Interviewer: The target is a DUF7667 family protein from Brevibacillus borstelensis.

Target sequence: MPVVENRLLELVGFMLKRQLTHDEWRELKHCHTALVNKQWKLNCLLTMSQLAHISEDVEWQHDICREIDKLTLY

Starting minibinder sequence: NPFDGFSREQLLNMLEVVLKALRKSGGKISDEKILEALKPNLEFIAKMYGMSEEEQEEQEEEALKLIKKARKEVKKEKAAQ

The two are predicted to dock like this:
């Protein structure tokens, strides 16, 4: 599991027991932003794949699959 | 955390989708079809930031403006060829 995801889960675990410190809140915001942006980028590639399928452009479909593989490996 | 517009990174990612779709389709895909394909992405952001219905409407308007601007740019590119 990537470092950002592990830290987010750890911070949420802290929140179940106590208030987070100011620095821990800032860290939580950074983790949330990083994961949202990663998923947003993946979602954009999936949308592009849908549109590429409609266009029947096989080379473009293949390029998108390569980009998706890069994001989903870690 | 209120929505105050797409981030620069989010705009660039979305613009890449729209521009490639328009270039590859020769402009045949309509603005509405592109927006419809983007709606799951817009819903994802709305969920992640707890956006109100008003904020979601503003988000969709911003996305449609981006699509229209991208279409205009692609038309300019073709006219310059």
């Amino acid at each position: 599991m990537p470092v950002v995801e592990n830290r987010l889960l750890e911070l949420v675990g802290f929140m179940l027991k106590r208030q987070l410190t100011h620095d821990e809140w800032r860290e939580l915001k950074h983790c949330h932003t990083a994961l949202v942006n990663k998923q947003w980028k993946l979602n954009c590639l999936l949308t592009m794949s849908q549109l590429a399928h409609i266009s029947e452009d096989v080379e473009w479909q293949h390029d998108i699959c390569r980009e998706i593989d890069k994001l989903t490996l870690y | 955390n209120p929505f105050d517009g797409f981030s620069r990174e989010q705009l660039l990612n979305m613009l890449e989708v729209v521009l490639k779709a328009l270039r590859k389709s020769g402009g045949k895909i309509s603005d509405e079809k592109i927006l419809e394909a983007l709606k799951p992405n817009l819903e994802f952001i709305a969920k992640m930031y707890g956006m109100s219905e008003e904020e979601q409407e503003e988000q969709e308007e911003e996305a449609l403006k981006l699509i229209k601007k991208a279409r205009k740019e692609v038309k300019k590119e073709k006219a310059a060829q």

Designer: Every structure here, and every gain, loss or lack of change in binding, is computed rather than measured.

Interviewer: What does p.Asn13Asp do in the binder's first helix?

Designer: Predicted affinity rises, and this becomes the template, the design that later mutations build on. Aspartate keeps asparagine's contacts with target Trp40 and Cys44 and adds a salt bridge to target Lys41. Binder Glu9 also switches from target Asn37 to that lysine, so charge pairing probably explains the gain.

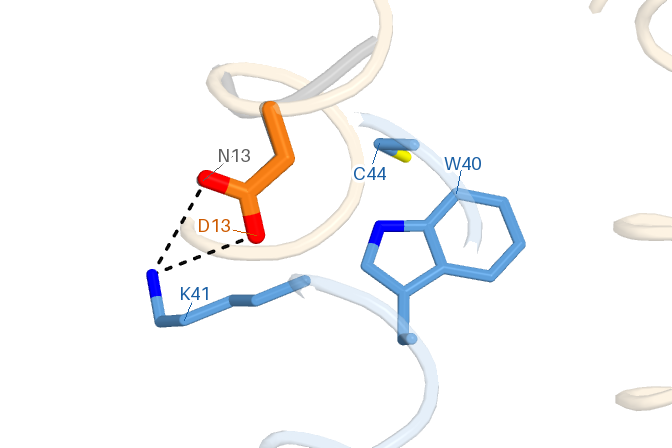
The p.Asn13Asp site, with the old side chain gray, the new one orange, and target Trp40, Lys41 and Cys44 blue. These views use one predicted model apiece and draw its polar contacts as dashes; the description keeps to bonds found in a majority of the models.

Interviewer: And p.Glu9Leu, a turn earlier?

Designer: Predicted binding is weaker, so Glu9 stays. Glutamate lies against target Lys41 and pairs with its charge, whereas neutral leucine finds no lasting partner. Losing that salt bridge is the likely cost.

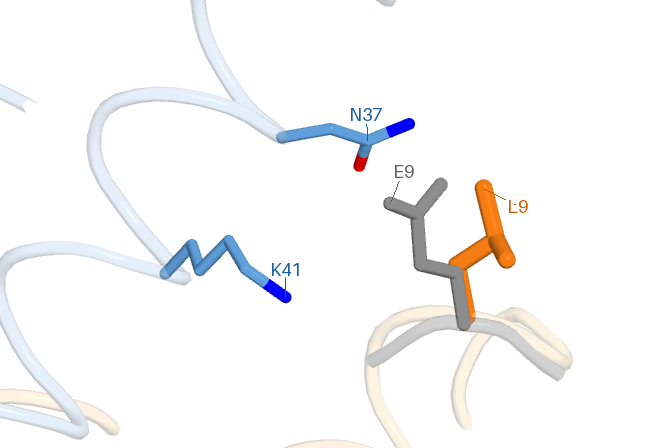
The p.Glu9Leu site with target Asn37 and Lys41.

Interviewer: What about p.Ser7Pro, in the loop before that helix?

Designer: It gives a poorer predicted binder and is dropped. Serine only grazes target Asn37, and proline makes no stable contact. Nearby, binder Phe6 leaves target Trp40 and binder Gln10 loses its hydrogen bond to Asn37, suggesting that proline's rigid backbone disturbs its neighbours.

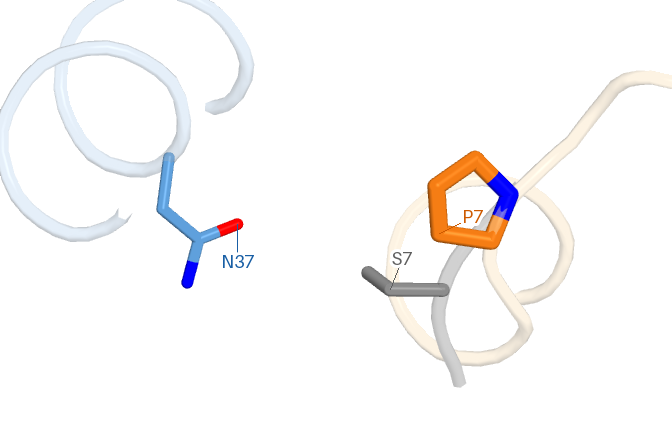
The p.Ser7Pro site beside target Asn37.

Interviewer: How does p.Phe44Leu fare in the second helix?

Designer: Predicted affinity falls, and the template keeps Phe44. Its ring rests against target Val36 and Gln39, while leucine touches Gln39 and Trp40 but misses Val36. The smaller side chain may cover this patch less well.

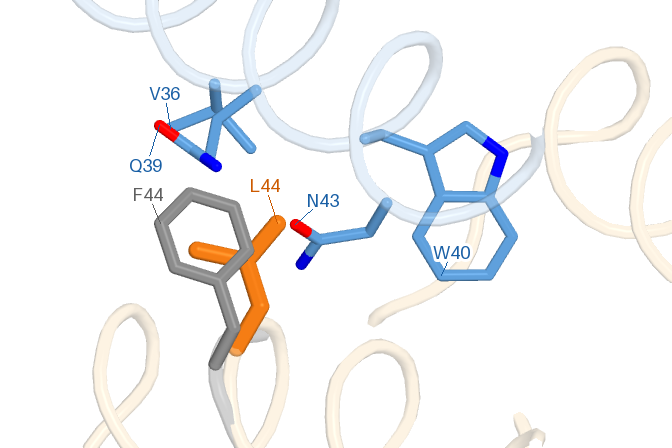
The p.Phe44Leu site with target Val36, Gln39, Trp40 and Asn43.

Interviewer: What happens with p.Val17Thr, p.Phe44Val, p.Met48Arg and p.Tyr49Asp together?

Designer: They are predicted to impair binding, and none is kept. Binder Thr17 retains target Thr47 and Met48 but loses Cys44, and binder Val44 only skims the patch phenylalanine covers. Binder Arg48 still meets target Val36, while binder Asp49 gives up tyrosine's contacts with target His32 and Val36. Reduced hydrophobic contact is a plausible cause, but no single mutation can be blamed.

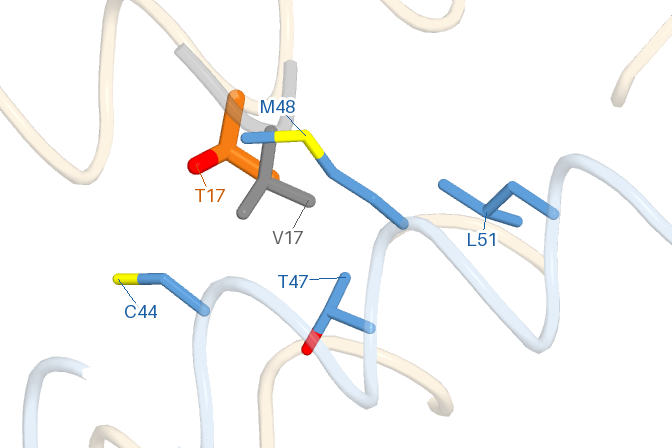
The p.Val17Thr site with target Cys44, Thr47, Met48 and Leu51.

Interviewer: And p.Lys20Trp, in the first helix?

Designer: Predicted binding is far weaker, so Lys20 stays. Lysine's flexible chain lies along target Met48 and Trp60. A bulky ring may not fit there, but the variant cannot be placed reliably, so its contacts offer no explanation.

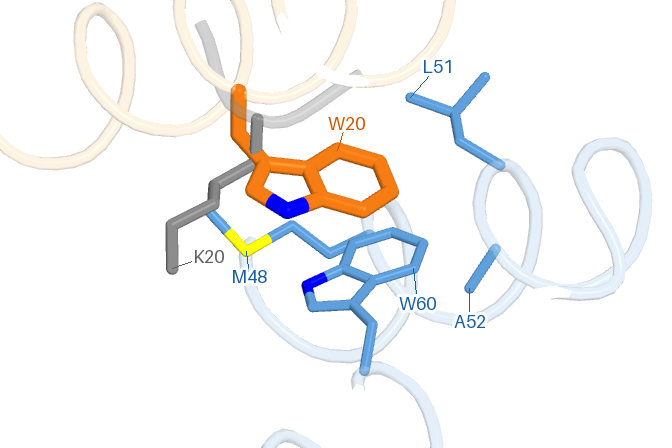
The p.Lys20Trp site with target Met48, Leu51, Ala52 and Trp60.

Interviewer: What does p.Asn41Gln do in the second helix?

Designer: Predicted affinity is lower, and asparagine remains. Both side chains touch target Trp40 and Asn43 and hydrogen-bond to target Thr47. Glutamine also reaches target Cys44, but binder Asp13 loses that residue and binder Leu38 loses Thr47. The extra length may crowd the neighbours.

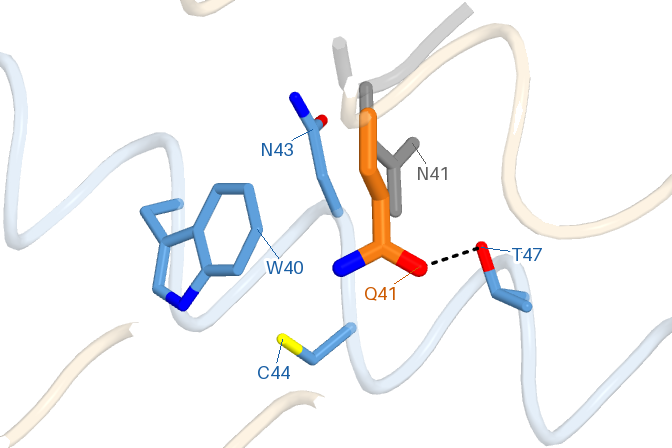
The p.Asn41Gln site with target Trp40, Asn43, Cys44 and Thr47.

Interviewer: Back in the first helix, what about p.Glu9Trp?

Designer: This is a poorer predicted binder, leaving the template unchanged. Like leucine, tryptophan forfeits the salt bridge to target Lys41 and settles against nothing else. Both results suggest that charge matters more here than hydrophobic bulk.

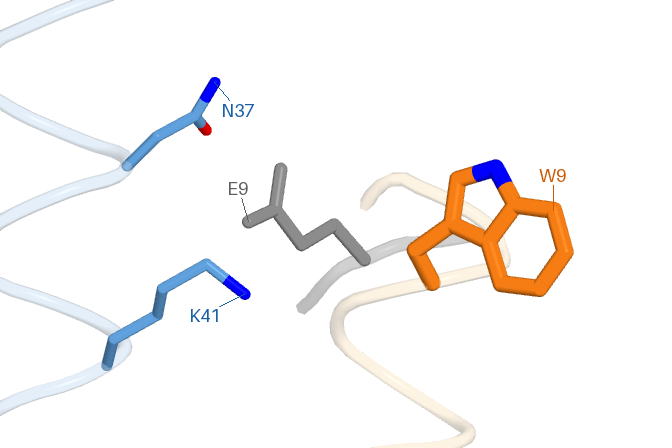
The p.Glu9Trp site with target Asn37 and Lys41.

Interviewer: How does a step combining p.Asp13Asn, p.Val17Ile, p.Lys20Met and p.Asn41Thr turn out?

Designer: Predicted affinity falls sharply, and the set is discarded. In the template, these positions span both helices and cover the target from Trp40 through Thr47 and Met48 to Trp60. Reverting binder Asp13 removes a charge that pairs with target Lys41, but with no dependable model of the complex, the cause stays open.

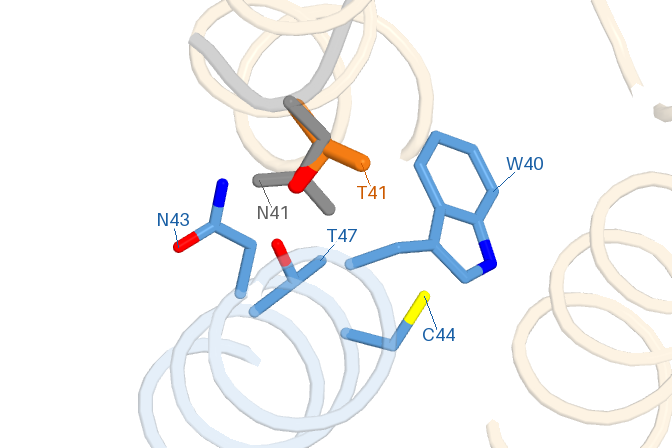
The p.Asn41Thr site with target Trp40, Asn43, Cys44 and Thr47.

Interviewer: And p.Phe6Val, p.Lys24Tyr, p.Ile29Asp and p.Ile45Phe?

Designer: The result is a much poorer predicted binder, so none carries forward. Beforehand, binder Phe6 and Ile45 touch target Trp40, binder Lys24 meets target Asp57 and Trp60, and binder Ile29 brushes target Leu51. The variant's placement is too uncertain to show which change matters.

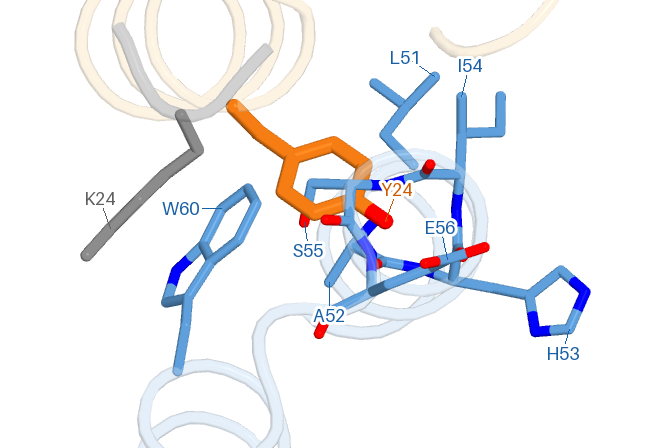
The p.Lys24Tyr site, with the variant overlaid on the template's pose, near target Leu51, Ile54, Ser55 and Trp60.

Interviewer: What comes of p.Met48Gln, in the second helix?

Designer: It is predicted to improve binding and joins the template. Methionine touches target Val36 and makes a backbone hydrogen bond with target His32, while glutamine hardly reaches Val36, so local contacts do not explain the gain. Elsewhere, binder Asp13 gains a hydrogen bond to target Trp40, binder Phe44 meets that ring, and binder Ile29 meets target Leu51. However, those shifts also occur in discarded variants.

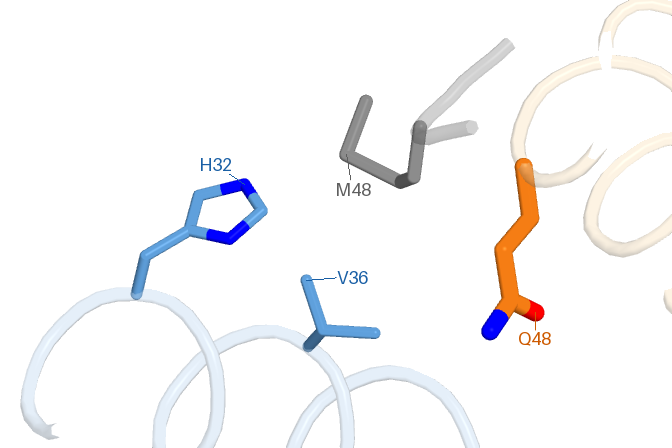
The p.Met48Gln site with target His32 and Val36.

Interviewer: What does p.Phe44Val do alone on this template?

Designer: Predicted affinity is far lower, so Phe44 stays. Phenylalanine spans target Val36, Gln39 and Trp40, but valine reaches only Gln39. As with leucine, a smaller side chain seems unable to replace the broad ring.

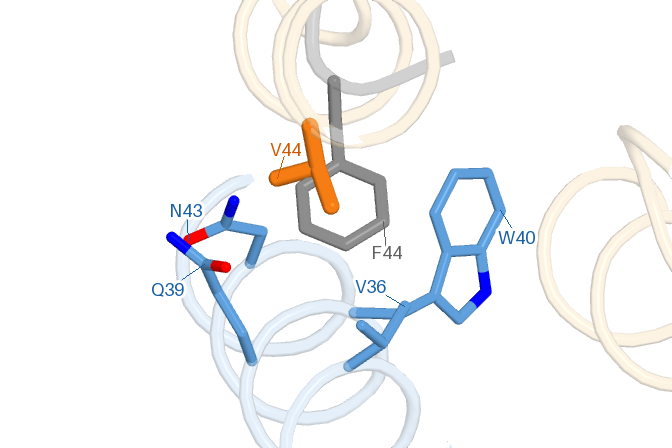
The p.Phe44Val site with target Val36, Gln39, Trp40 and Asn43.

Interviewer: And p.Lys24Arg, late in the first helix?

Designer: Predicted binding is stronger, making this the new template. By this stage lysine touches target Trp60 but lacks its earlier salt bridge to target Asp57. Arginine makes both contacts, probably because its longer side chain can reach the carboxylate while lying against the ring.

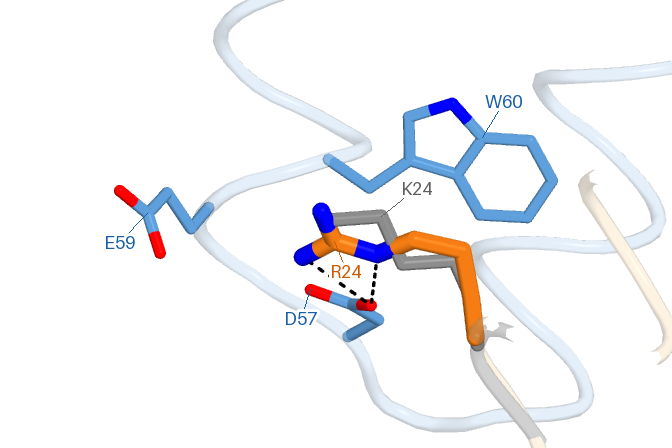
The p.Lys24Arg site with target Asp57, Glu59 and Trp60.

Interviewer: How about p.Gln10Glu, early in that helix?

Designer: Predicted affinity falls, and the template is unchanged. Either side chain rests on target Trp40. Binder Phe44 loses that tryptophan while binder Glu16 and Gln48 gain contacts, so the structure gives no clear reason.

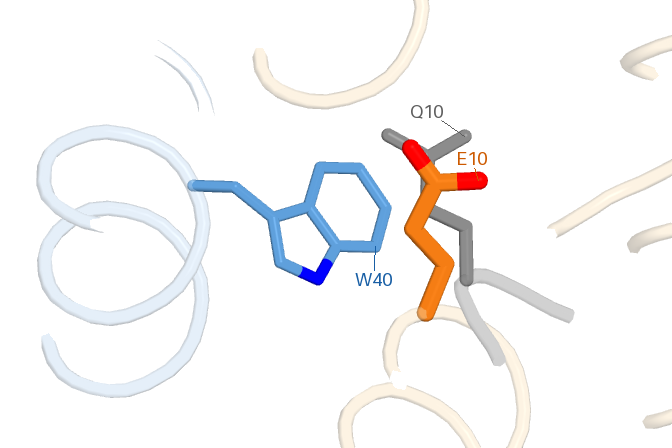
The p.Gln10Glu site beside target Trp40.

Interviewer: What follows from p.Gln10Met, p.Met14Tyr, p.Val17Lys and p.Ile29Phe together?

Designer: Predicted binding is weaker, and all are dropped. Binder positions 10 and 14 still touch target Trp40, and position 29 still meets target Leu51 and Ile54. Binder Lys17 keeps target Met48 and adds Leu45. But the binder shifts, separating its Asp13 from target Trp40 and its Lys20 from target Trp60, which may outweigh the new contacts.

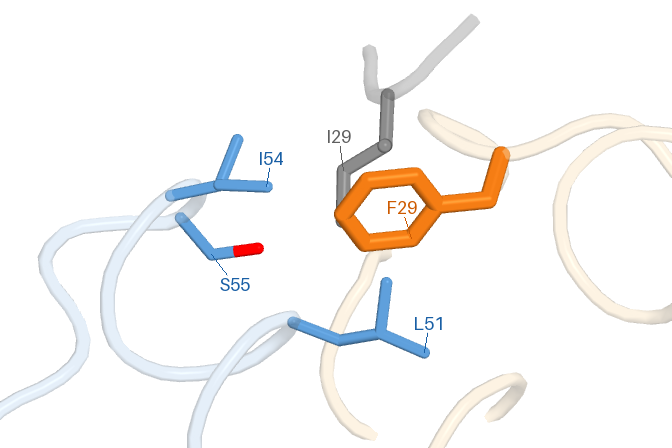
The p.Ile29Phe site with target Leu51, Ile54 and Ser55.

Interviewer: And the combination of p.Asp4Pro, p.Gln10Glu, p.Val17Ile and p.Pro40Leu?

Designer: Predicted affinity is higher, and all enter the template. Binder position 4, in a loop, still has no stable target contact, and position 10 stays against target Trp40. Binder Ile17 adds target Cys44 to valine's contact with target Met48. In the second helix, binder Leu40 lies against target Asn43 and Leu46, where proline only grazes Asn43. Fuller packing and a more regular helix may help, but no mutation earns the credit alone, and p.Gln10Glu by itself is predicted to impair binding.

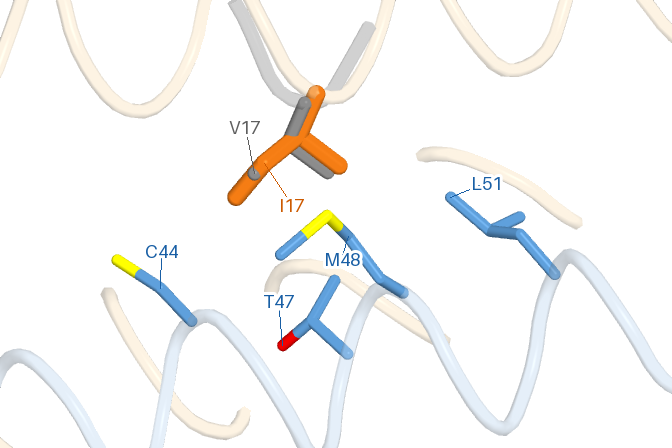
The p.Val17Ile site with target Cys44, Thr47, Met48 and Leu51.

Interviewer: Which design is best overall?

Designer: This last template, a far better predicted binder than the start, with a confidently modelled interface. It carries p.Asp4Pro, p.Gln10Glu, p.Asn13Asp, p.Val17Ile, p.Lys24Arg, p.Pro40Leu and p.Met48Gln.

Final sequence: NPFPGFSREELLDMLEIVLKALRRSGGKISDEKILEALKLNLEFIAKQYGMSEEEQEEQEEEALKLIKKARKEVKKEKAAQ

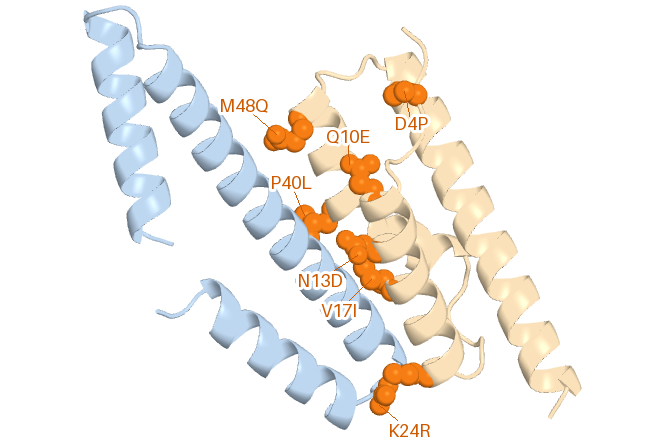
The whole final complex, with the target pale blue, the binder pale orange, and side chains that differ from the start as orange spheres.

Interviewer: What does this target want from a binder?

Designer: The predictions favor two helices covering a largely hydrophobic strip, with matching charges at its edges. Target Trp40 is the hub, surrounded by binder positions 10, 13, 14, 41, 44 and 45. There, phenylalanine is preferred at 44, and at 41 a short asparagine that hydrogen-bonds to target Thr47.

Further along, binder Ile17, Ile29 and Leu40 supply aliphatic contacts with target Met48, Leu51 and Leu46 respectively, though their individual value is unresolved. Acidic residues are favored at binder positions 9 and 13, near target Lys41, although those salt bridges do not persist in the final model. At binder position 24, arginine is favored, lying on target Trp60 and pairing with target Asp57 and Glu59.

In the binder, the predictions argue against shrinking Phe44, lengthening Asn41, replacing Glu9 with a hydrophobic residue, and placing proline at 7 or tryptophan at 20.